The starting design is a 73-residue minibinder with two helices, which it lays against threonylcarbamoyl-AMP synthase from Methylophaga. The sequence used for this target may be just one domain of the enzyme.

Target: MTNTWRLREAVKTLNAGGVIGYPTEAVFGVGCDPWDEEALLRLLELKQRPWHKGLILIASDFNQLQDFIKPVDAKVLAELNKTWPGPVTWLLPVREEVPMLLTGLHDTIAVRVTAHPQTRALCEAFGGAIVSTSANLNGLRPAMNVHQVRWQLPELDYVLAGSLGGAKKPSQIRDAQTGEILR

Starting design: QKDEEKDEIKEILEIIIEFLEKLIKMIKEIIKELPKNKSPESEKAALRLLFIVEILKKALRELKKILEEIKAQ

Folding the sequences together gives this model.
């Protein structure tokens, strides 16, 4: 009902090249269409995020990530599926077509299949992966509610209201090639 | 002749494509050498160059598509 209306407004904003706030497992995130270079530029400027660090992609299922990552073998896929849907972000080899505004200086891209129900619904309604980075200015604590999102990032085009997923920590980050846990 | 015009267009496209590939590579190397997070001006310059790279990549993809269409005739 009202939830579907909010999702439609968020999707309209994404399709128009807007930057939105939305809840994730632990904190609110900020995102945009990952193929919209103007939206990527604006997101990085709004966040004051260093360009070289790259951005995360969040998705409702693995198929939404395939256009961004190089093919993975069965062993890697099995490891991903042990953690997904869930609060684990993986660094995977990135396709050449992917904007450098997404990857920064890396030859990998950080991706996650989320278990958060509203965020999954957002990705499904959008029809693809969405950029994800914490909803904070550089150096500040991530926003935990809509009021904090609006206070830190007043220029967002839309903030999708909702509850966090209850996780106490940011997602773990793992490198799929080395197996290393980076945080 | 039409065949000669197609060969000239194909050759011109190949030259432009090679130039753009070299230009994109050069800009990426410049971005890698910029001081990381040293100043707001440096960050703004890097973002502008990254955006320009994406514009050039789109143009390159379109040119390659046109070249492939000519080759398929």
């Amino acid at each position: 009902m009202t939830n579907t209306w909010r999702l439609r407004e968020a999707v309209k904003t994404l399709n128009a090249g807007g930057v939105i706030g939305y809840p994730t497992e632990a904190v609110f995130g900020v995102g945009c269409d990952p193929w919209d270079e103007e939206a990527l530029l604006r997101l990085l400027e709004l966040k004051q995020r260093p360009w070289h660090k790259g951005l995360i992609l969040i998705a409702s299922d693995f198929n939404q990530l395939q256009d961004f990552i190089k093919p993975v073998d069965a062993k890697v896929l099995a490891e991903l599926n042990k953690t997904w849907p869930g609060p684990v972000t993986w660094l995977l080899p990135v396709r050449e077509e992917v904007p450098m505004l997404l990857t920064g200086l890396h030859d990998t891209i950080a991706v996650r299949v989320t278990a958060h129900p509203q965020t999954r619904a957002l990705c499904e309604a959008f029809g693809g992966a969405i950029v994800s980075t914490s909803a904070n200015l550089n150096g500040l604590r991530p926003a935990m509610n809509v009021h904090q999102v609006r206070w830190q990032l007043p220029e967002l085009d839309y903030v999708l209201a909702g509850s966090l997923g209850g996780a106490k920590k940011p997602s773990q980050i793992r490198d799929a090639q080395t197996g290393e846990i980076l945080r | 002749q039409k065949d000669e015009e197609k060969d000239e267009i194909k050759e011109i496209l190949e030259i432009i494509i090679e130039f753009l590939e070299k230009l994109i590579k050069m800009i990426k190397e410049i971005i890698k050498e910029l001081p990381k997070n040293k100043s707001p001006e440096s960050e703004k310059a890097a973002l502008r160059l990254l955006f320009i790279v994406e514009i050039l990549k789109k143009a390159l993809r379109e040119l390659k598509k046109i070249l492939e269409e000519i080759k398929a005739q």

The second helix makes most of the contacts. Its Ala46, Leu47 and Leu50 gather around the target's Trp51, and Leu50 also reaches the target's Met100 and Leu101. Further along, the binder's Glu54 and Lys57 hydrogen bond to the target's backbone, while Lys58 forms a salt bridge with the target's Glu37. From the first helix, Lys28 rests on the target's Met100, Ile31 on its Trp51, and Lys32 and Lys36 on its Leu105. Every structure and outcome here comes from computer prediction, and none has been measured. Each round changes the working design, meaning the best so far, and is judged against it.

Round one is K57L, at a lysine in the second helix that hydrogen bonds to the backbone of the target's Val98. With this change, the target is predicted to find the binder a looser partner. The variant cannot be placed on the target with confidence, so there are no new contacts to read. Leucine has no amino group to offer a backbone carbonyl, and losing that bond is the likely cost. Lys57 stays.

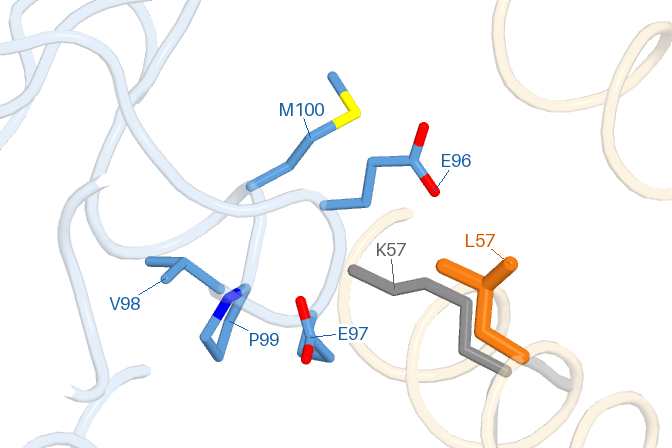
The K57L change beside the target's Glu96 to Met100, with the old side chain gray, the new one orange and target residues blue. Only one of the repeated predictions is pictured each time, with dashes for its possible hydrogen bonds; the text counts only contacts that most of the models share.

Round two makes K22R in the first helix, where the lysine has no lasting contact with the target. Predicted engagement persists essentially unchanged. The arginine finds no partner either, as one might expect when one positive side chain replaces another away from the interface. The change is not kept.

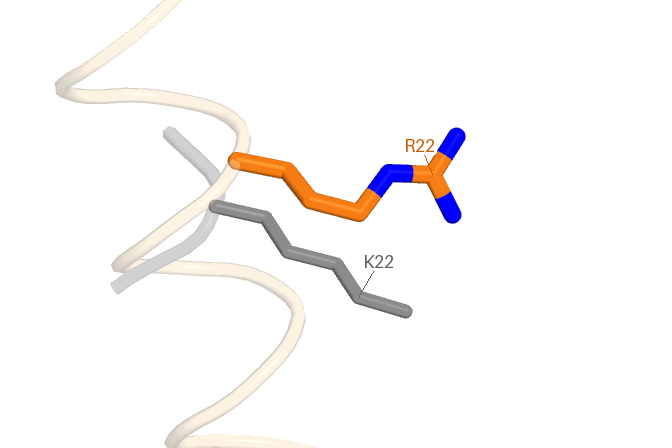
The K22R change, with no target residue near enough to be drawn.

Round three tries P35V, toward the end of the first helix, replacing a proline that does not reliably touch the target. This leaves the binder's predicted hold tighter. Val35 lies against the target's Trp51, His52 and Leu105. Elsewhere, the binder's Val53 meets the target's Met100, Lys57 adds a hydrogen bond to the backbone of Glu96, and Arg61 reaches Glu97. A few contacts go, including the bond from the binder's Glu43 to the target's Trp51 backbone. Valine probably helps by supplying a compact hydrophobic surface, and perhaps by freeing the helix from proline's constraint. P35V joins the working design.

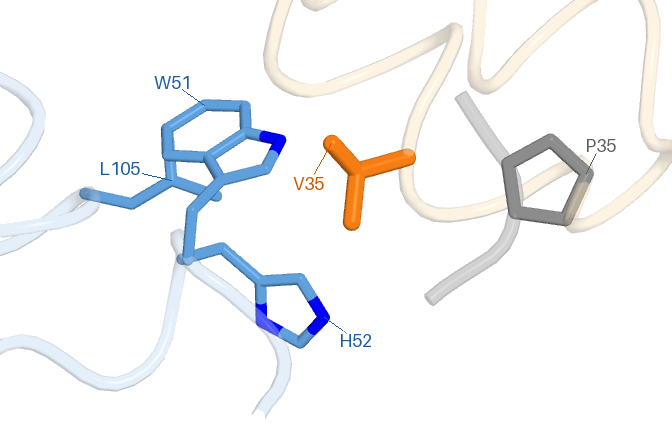
The P35V change with the target's Trp51, His52 and Leu105.

Round four reverses a charge with E68R, late in the second helix, where the glutamate stands clear of the target. The target is expected to find this variant much the same partner. Arg68 also stays out of contact, and the binder's Arg61 loses touch with the target's Glu97. The working design keeps Glu68 after this comparison.

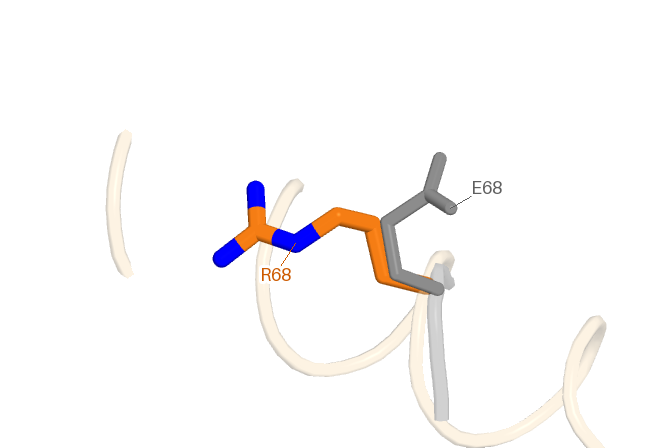
The E68R change, with no target residue within drawing range.

Round five is L50H. This leucine nestles among the target's Trp51, Met100 and Leu101. Predicted engagement wanes sharply, and the model no longer settles on a trustworthy arrangement of the two proteins. Histidine is flat and polar, and its ring nitrogens want hydrogen-bonding partners that these mostly nonpolar side chains are poorly equipped to supply. That mismatch is the probable cause, and Leu50 remains.

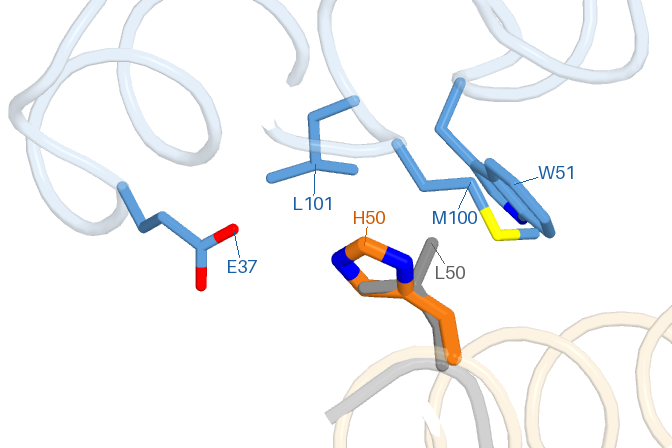
The L50H change among the target's Glu37, Trp51, Met100 and Leu101.

Round six combines K32L and L47H. In the working design, Lys32 leans on the target's Leu105, and Leu47 on its Leu41. Together the changes leave the modelled hold tighter. Leu32 keeps the contact with Leu105, while His47 only grazes the target's Trp51. The binder's Ile31 gains the target's Met100, and its Glu21 comes up against Glu96, with the like charge of Glu97 nearby. Meanwhile Val35 lets go of the target's Trp51 and His52, and Leu50 of its Leu101. A leucine seems a more natural neighbor for Leu105 than a lysine, but neither change is tested alone, so the credit cannot be assigned. Both are carried forward.

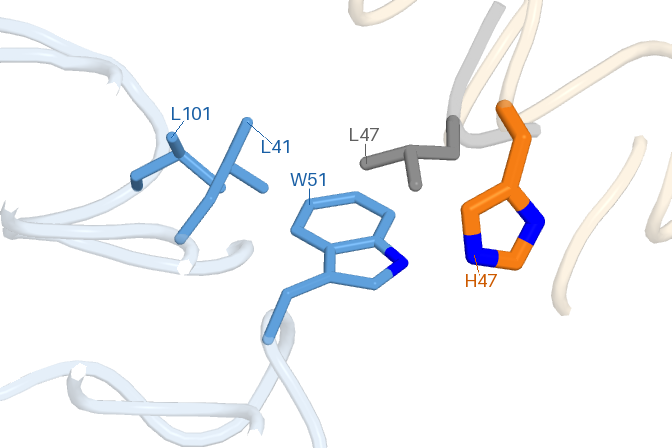
The L47H change with the target's Leu41, Trp51 and Leu101.

Round seven makes L50M, at a leucine that now touches the target's Trp51 and Met100. The target is predicted to find this binder a looser partner. Yet Met50 keeps both contacts and reaches Leu101 too. Other contacts shuffle: the binder's Lys64 gains a salt bridge to the target's Glu96, Glu21 moves away, and Ile31 trades the target's Met100 for Leu105. These contacts do not explain the loss. Taken with the histidine result, it suggests that the site prefers leucine's shape as well as its hydrophobicity. The methionine is dropped.

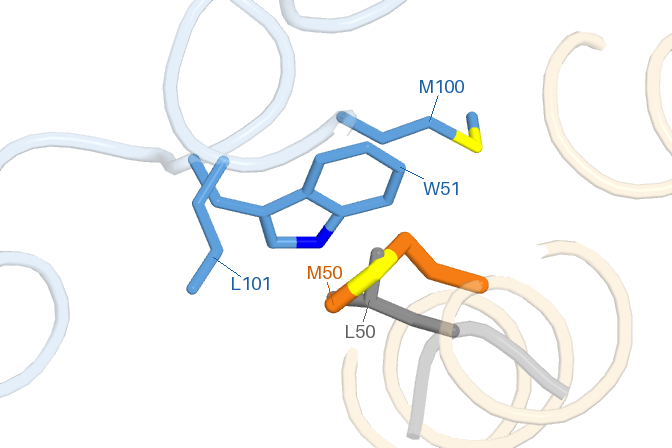
The L50M change with the target's Trp51, Met100 and Leu101.

Round eight is K58Y, at a lysine that in the current model just brushes the target's Glu37. Computed engagement wanes steeply, and no dependable placement emerges for the variant. So light a contact hardly accounts for so large an effect. Possibly the positive charge matters because the binder's own Glu54 sits close to that target glutamate, or the rigid tyrosine ring may lack room. Lys58 is retained.

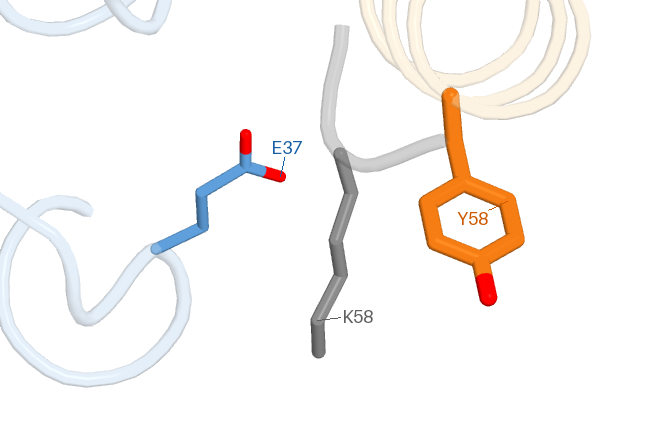
The K58Y change next to the target's Glu37.

Round nine makes L60S, where the leucine lies along the target's Glu96 and Glu97. This leaves the predicted hold far looser, with the binder's position on the target uncertain. Glutamates have nonpolar carbons beneath their charged tips, and a leucine can cover them. Serine is probably too small and polar to do so, and it also favors a helix less. The working design keeps Leu60.

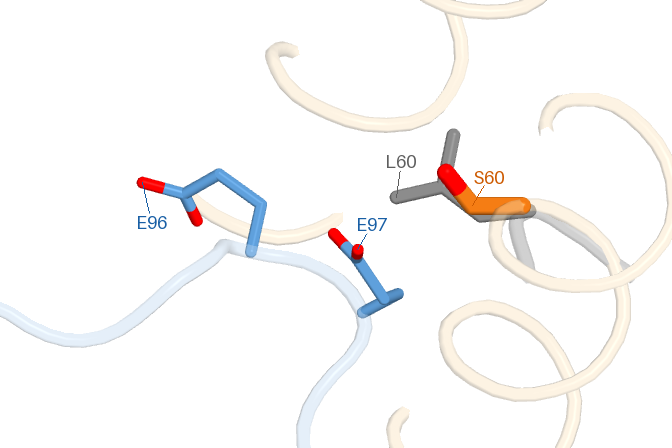
The L60S variant laid onto the earlier design's pose, with the target's Glu96 and Glu97.

Round ten pairs L32Q with E54P. Leu32 touches the target's Leu105. Glu54 lies against the target's Glu37, Pro99 and Met100, and hydrogen bonds to the backbone of Met100 and Leu101. With both changes, the target is expected to find the binder a much looser partner. The model offers no reliable complex. Proline is the stronger suspect, since it cannot make those bonds and tends to kink a helix, but glutamine also gives up a hydrophobic pairing, and the effects cannot be separated. Neither change is kept.

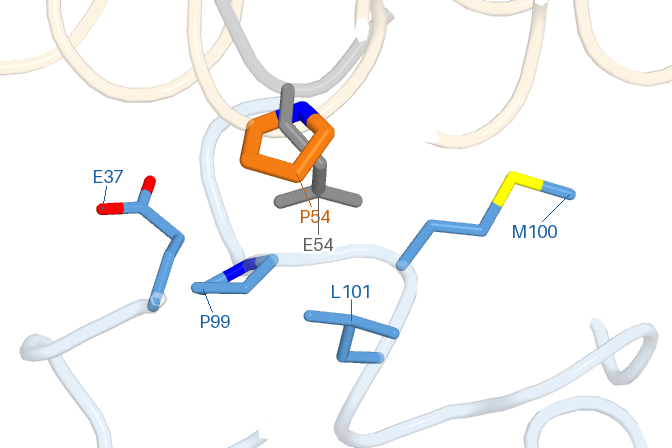
The E54P change laid onto the earlier design's pose, with the target's Glu37, Pro99, Met100 and Leu101.

Round eleven returns to E68R, now with Leu32 and His47 present and Glu68 still clear of the target. Predicted engagement intensifies. Arg68 itself makes no lasting contact, but the binder's Leu50 and Glu54 both come to rest against the target's Leu101, while Ile31 leaves Met100. Extra positive charge might suit the acidic stretch around the target's Glu96 and Glu97 from a distance. However, the same change was neutral in round four, so the benefit may depend on its surroundings or reflect variation in the prediction. E68R enters the working design.

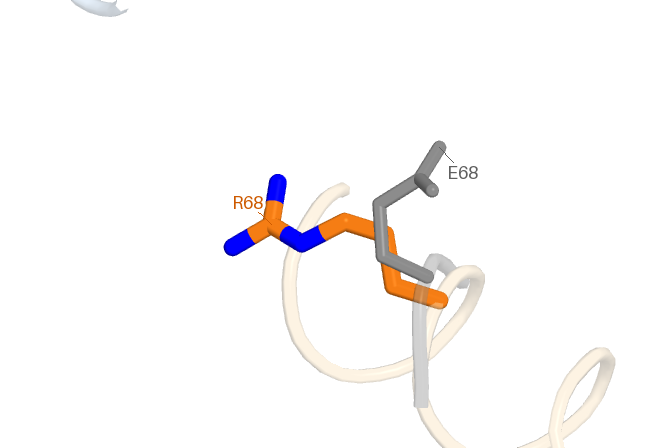
The E68R change in this later design, with no target residue close enough to show.

Round twelve brings K58R and L60M. Lys58 now forms a salt bridge with the target's Glu37, and Leu60 lies on its Glu96 and Glu97. The pair leaves the computed hold about as it was. Arg58 preserves the salt bridge, and Met60 touches both glutamates. Set beside the tyrosine and serine results, this suggests that position 58 needs a flexible positive side chain and position 60 a sizeable nonpolar one, with some freedom of choice. The working design is unaltered.

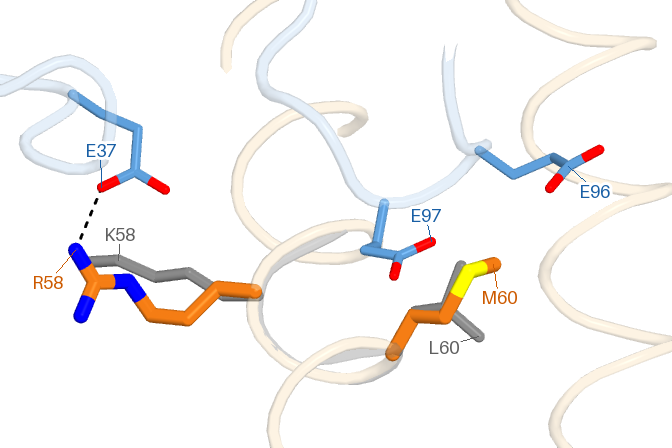
The L60M and K58R changes with the target's Glu37, Glu96 and Glu97.

Round thirteen tries K25R and I70L, one in each helix, at residues that have no persistent contact with the target. The target is predicted to find this variant an essentially unchanged partner. Arg25 does reach the target's Glu96 and forms a salt bridge, while Leu70 remains out of contact. A salt bridge at the exposed rim may gain little once the cost of displacing water is paid. Neither change goes forward.

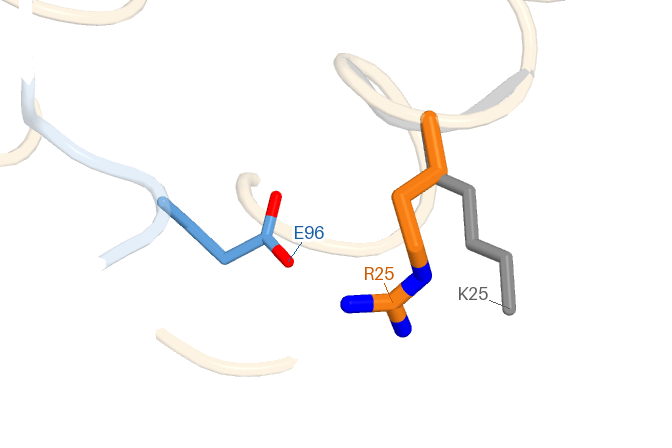
The K25R change with the target's Glu96.

Round fourteen is K57P. By now this lysine runs along the target's Glu97, Val98, Pro99 and Met100, and hydrogen bonds to the backbone of Glu96 and Val98. Modelled engagement wanes greatly. Pro57 touches only Glu97 and Met100, and both hydrogen bonds are gone. The binder's Lys28 also shifts, losing its salt bridge to the target's Asp107 and bonding to Thr103 instead. Like leucine earlier, proline lacks the amino group that this loop seems to want, and it probably distorts the helix as well. Lys57 stays again.

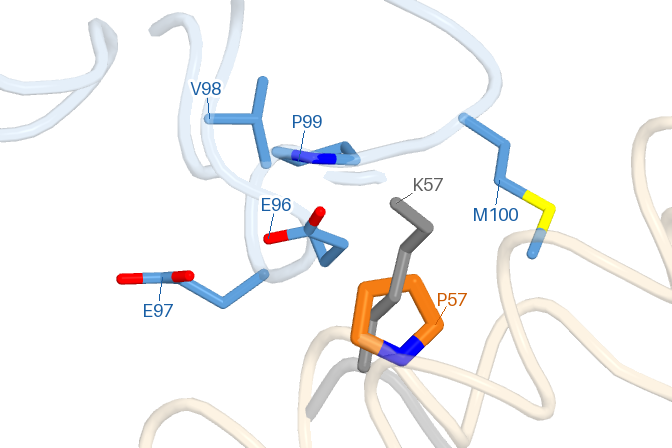
The K57P change beside the target's Glu96, Glu97, Val98, Pro99 and Met100.

Round fifteen combines E21G and L50I. Glu21 touches the target's Glu96 and lies near the negative charge of both that residue and Glu97, while Leu50 contacts the target's Trp51, Met100 and Leu101. The changes leave the predicted hold looser. Gly21 makes no regular contact, and Ile50 keeps Trp51 and Leu101 but misses Met100. The binder's Val35 also parts from the target's Leu105. Any relief of charge repulsion is apparently outweighed, whether by glycine weakening the helix, by isoleucine's different branching fitting less well, or by both. The pair is discarded.

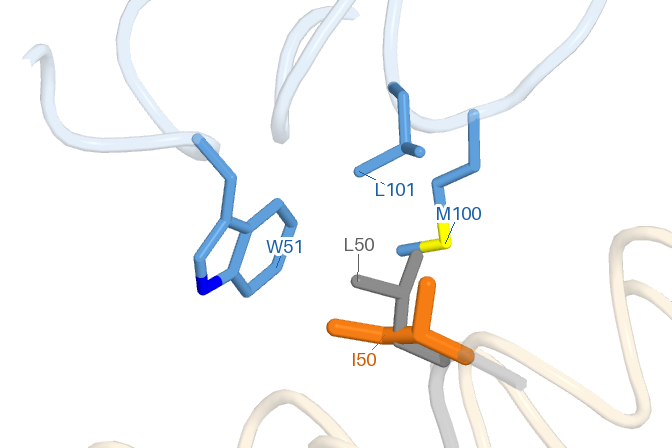
The L50I change with the target's Trp51, Met100 and Leu101.

Round sixteen makes K64G, at a lysine that lies against the target's Glu97 and forms a salt bridge with it. The target is expected to find this binder a looser partner. Gly64 has no side chain to maintain either interaction. The lost charge pairing is a likely cause, though glycine may also make the second helix less stable. Lys64 is kept.

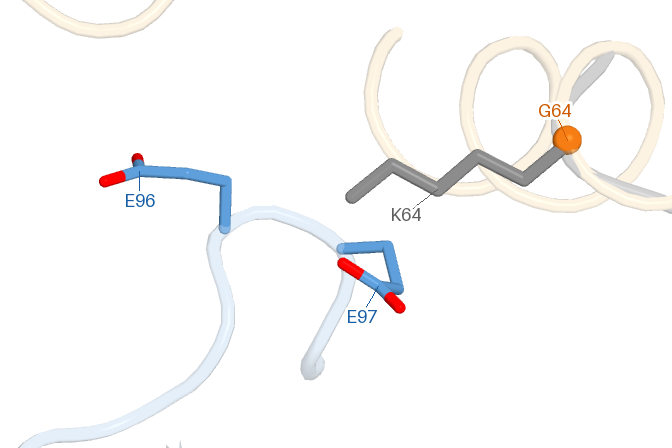
The K64G change with the target's Glu96 and Glu97.

The best design overall is the one from round eleven, carrying K32L, P35V, L47H and E68R. It is predicted to bind far better than the start, and its interface is modelled with confidence.

Final design: QKDEEKDEIKEILEIIIEFLEKLIKMIKEIILELVKNKSPESEKAAHRLLFIVEILKKALRELKKILREIKAQ

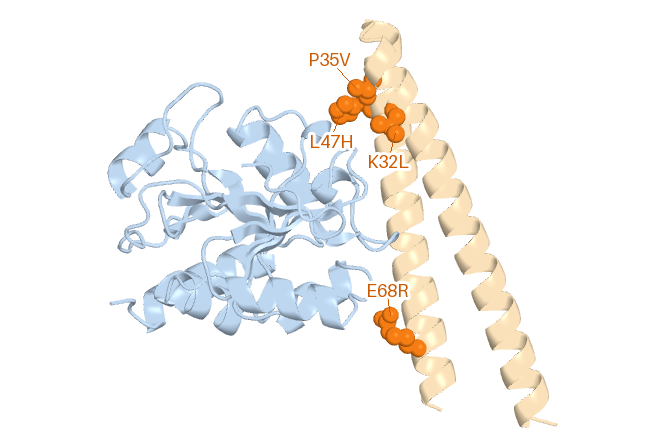
The final complex, with the target pale blue, the binder pale orange and the side chains that differ from the start as orange spheres.

For this target, the predictions favor a binder that covers the hydrophobic patch of Trp51, Met100, Leu101 and Leu105. Leucine at binder position 50 does this better than histidine or methionine, and probably better than isoleucine. Ile31, Leu32, Val35 and Val53 surround it, with valine at 35 preferred to proline. Beside that patch, the target's exposed backbone takes hydrogen bonds from the binder's Lys28, Glu54 and Lys57, and the evidence is most direct for keeping lysine at 57.

The target's acidic residues appear to want long positive side chains: lysine or arginine at binder position 58 for Glu37, Lys64 for Glu97, and Arg61 reaching both. A leucine or methionine at position 60 suits the nonpolar stems of the target's Glu96 and Glu97. The predictions argue against polar residues at 50 or 60, tyrosine at 58, and proline or glycine along the contacting face of the second helix. They also suggest that an added contact or salt bridge need not strengthen binding, and that the fit of the central side chains matters more.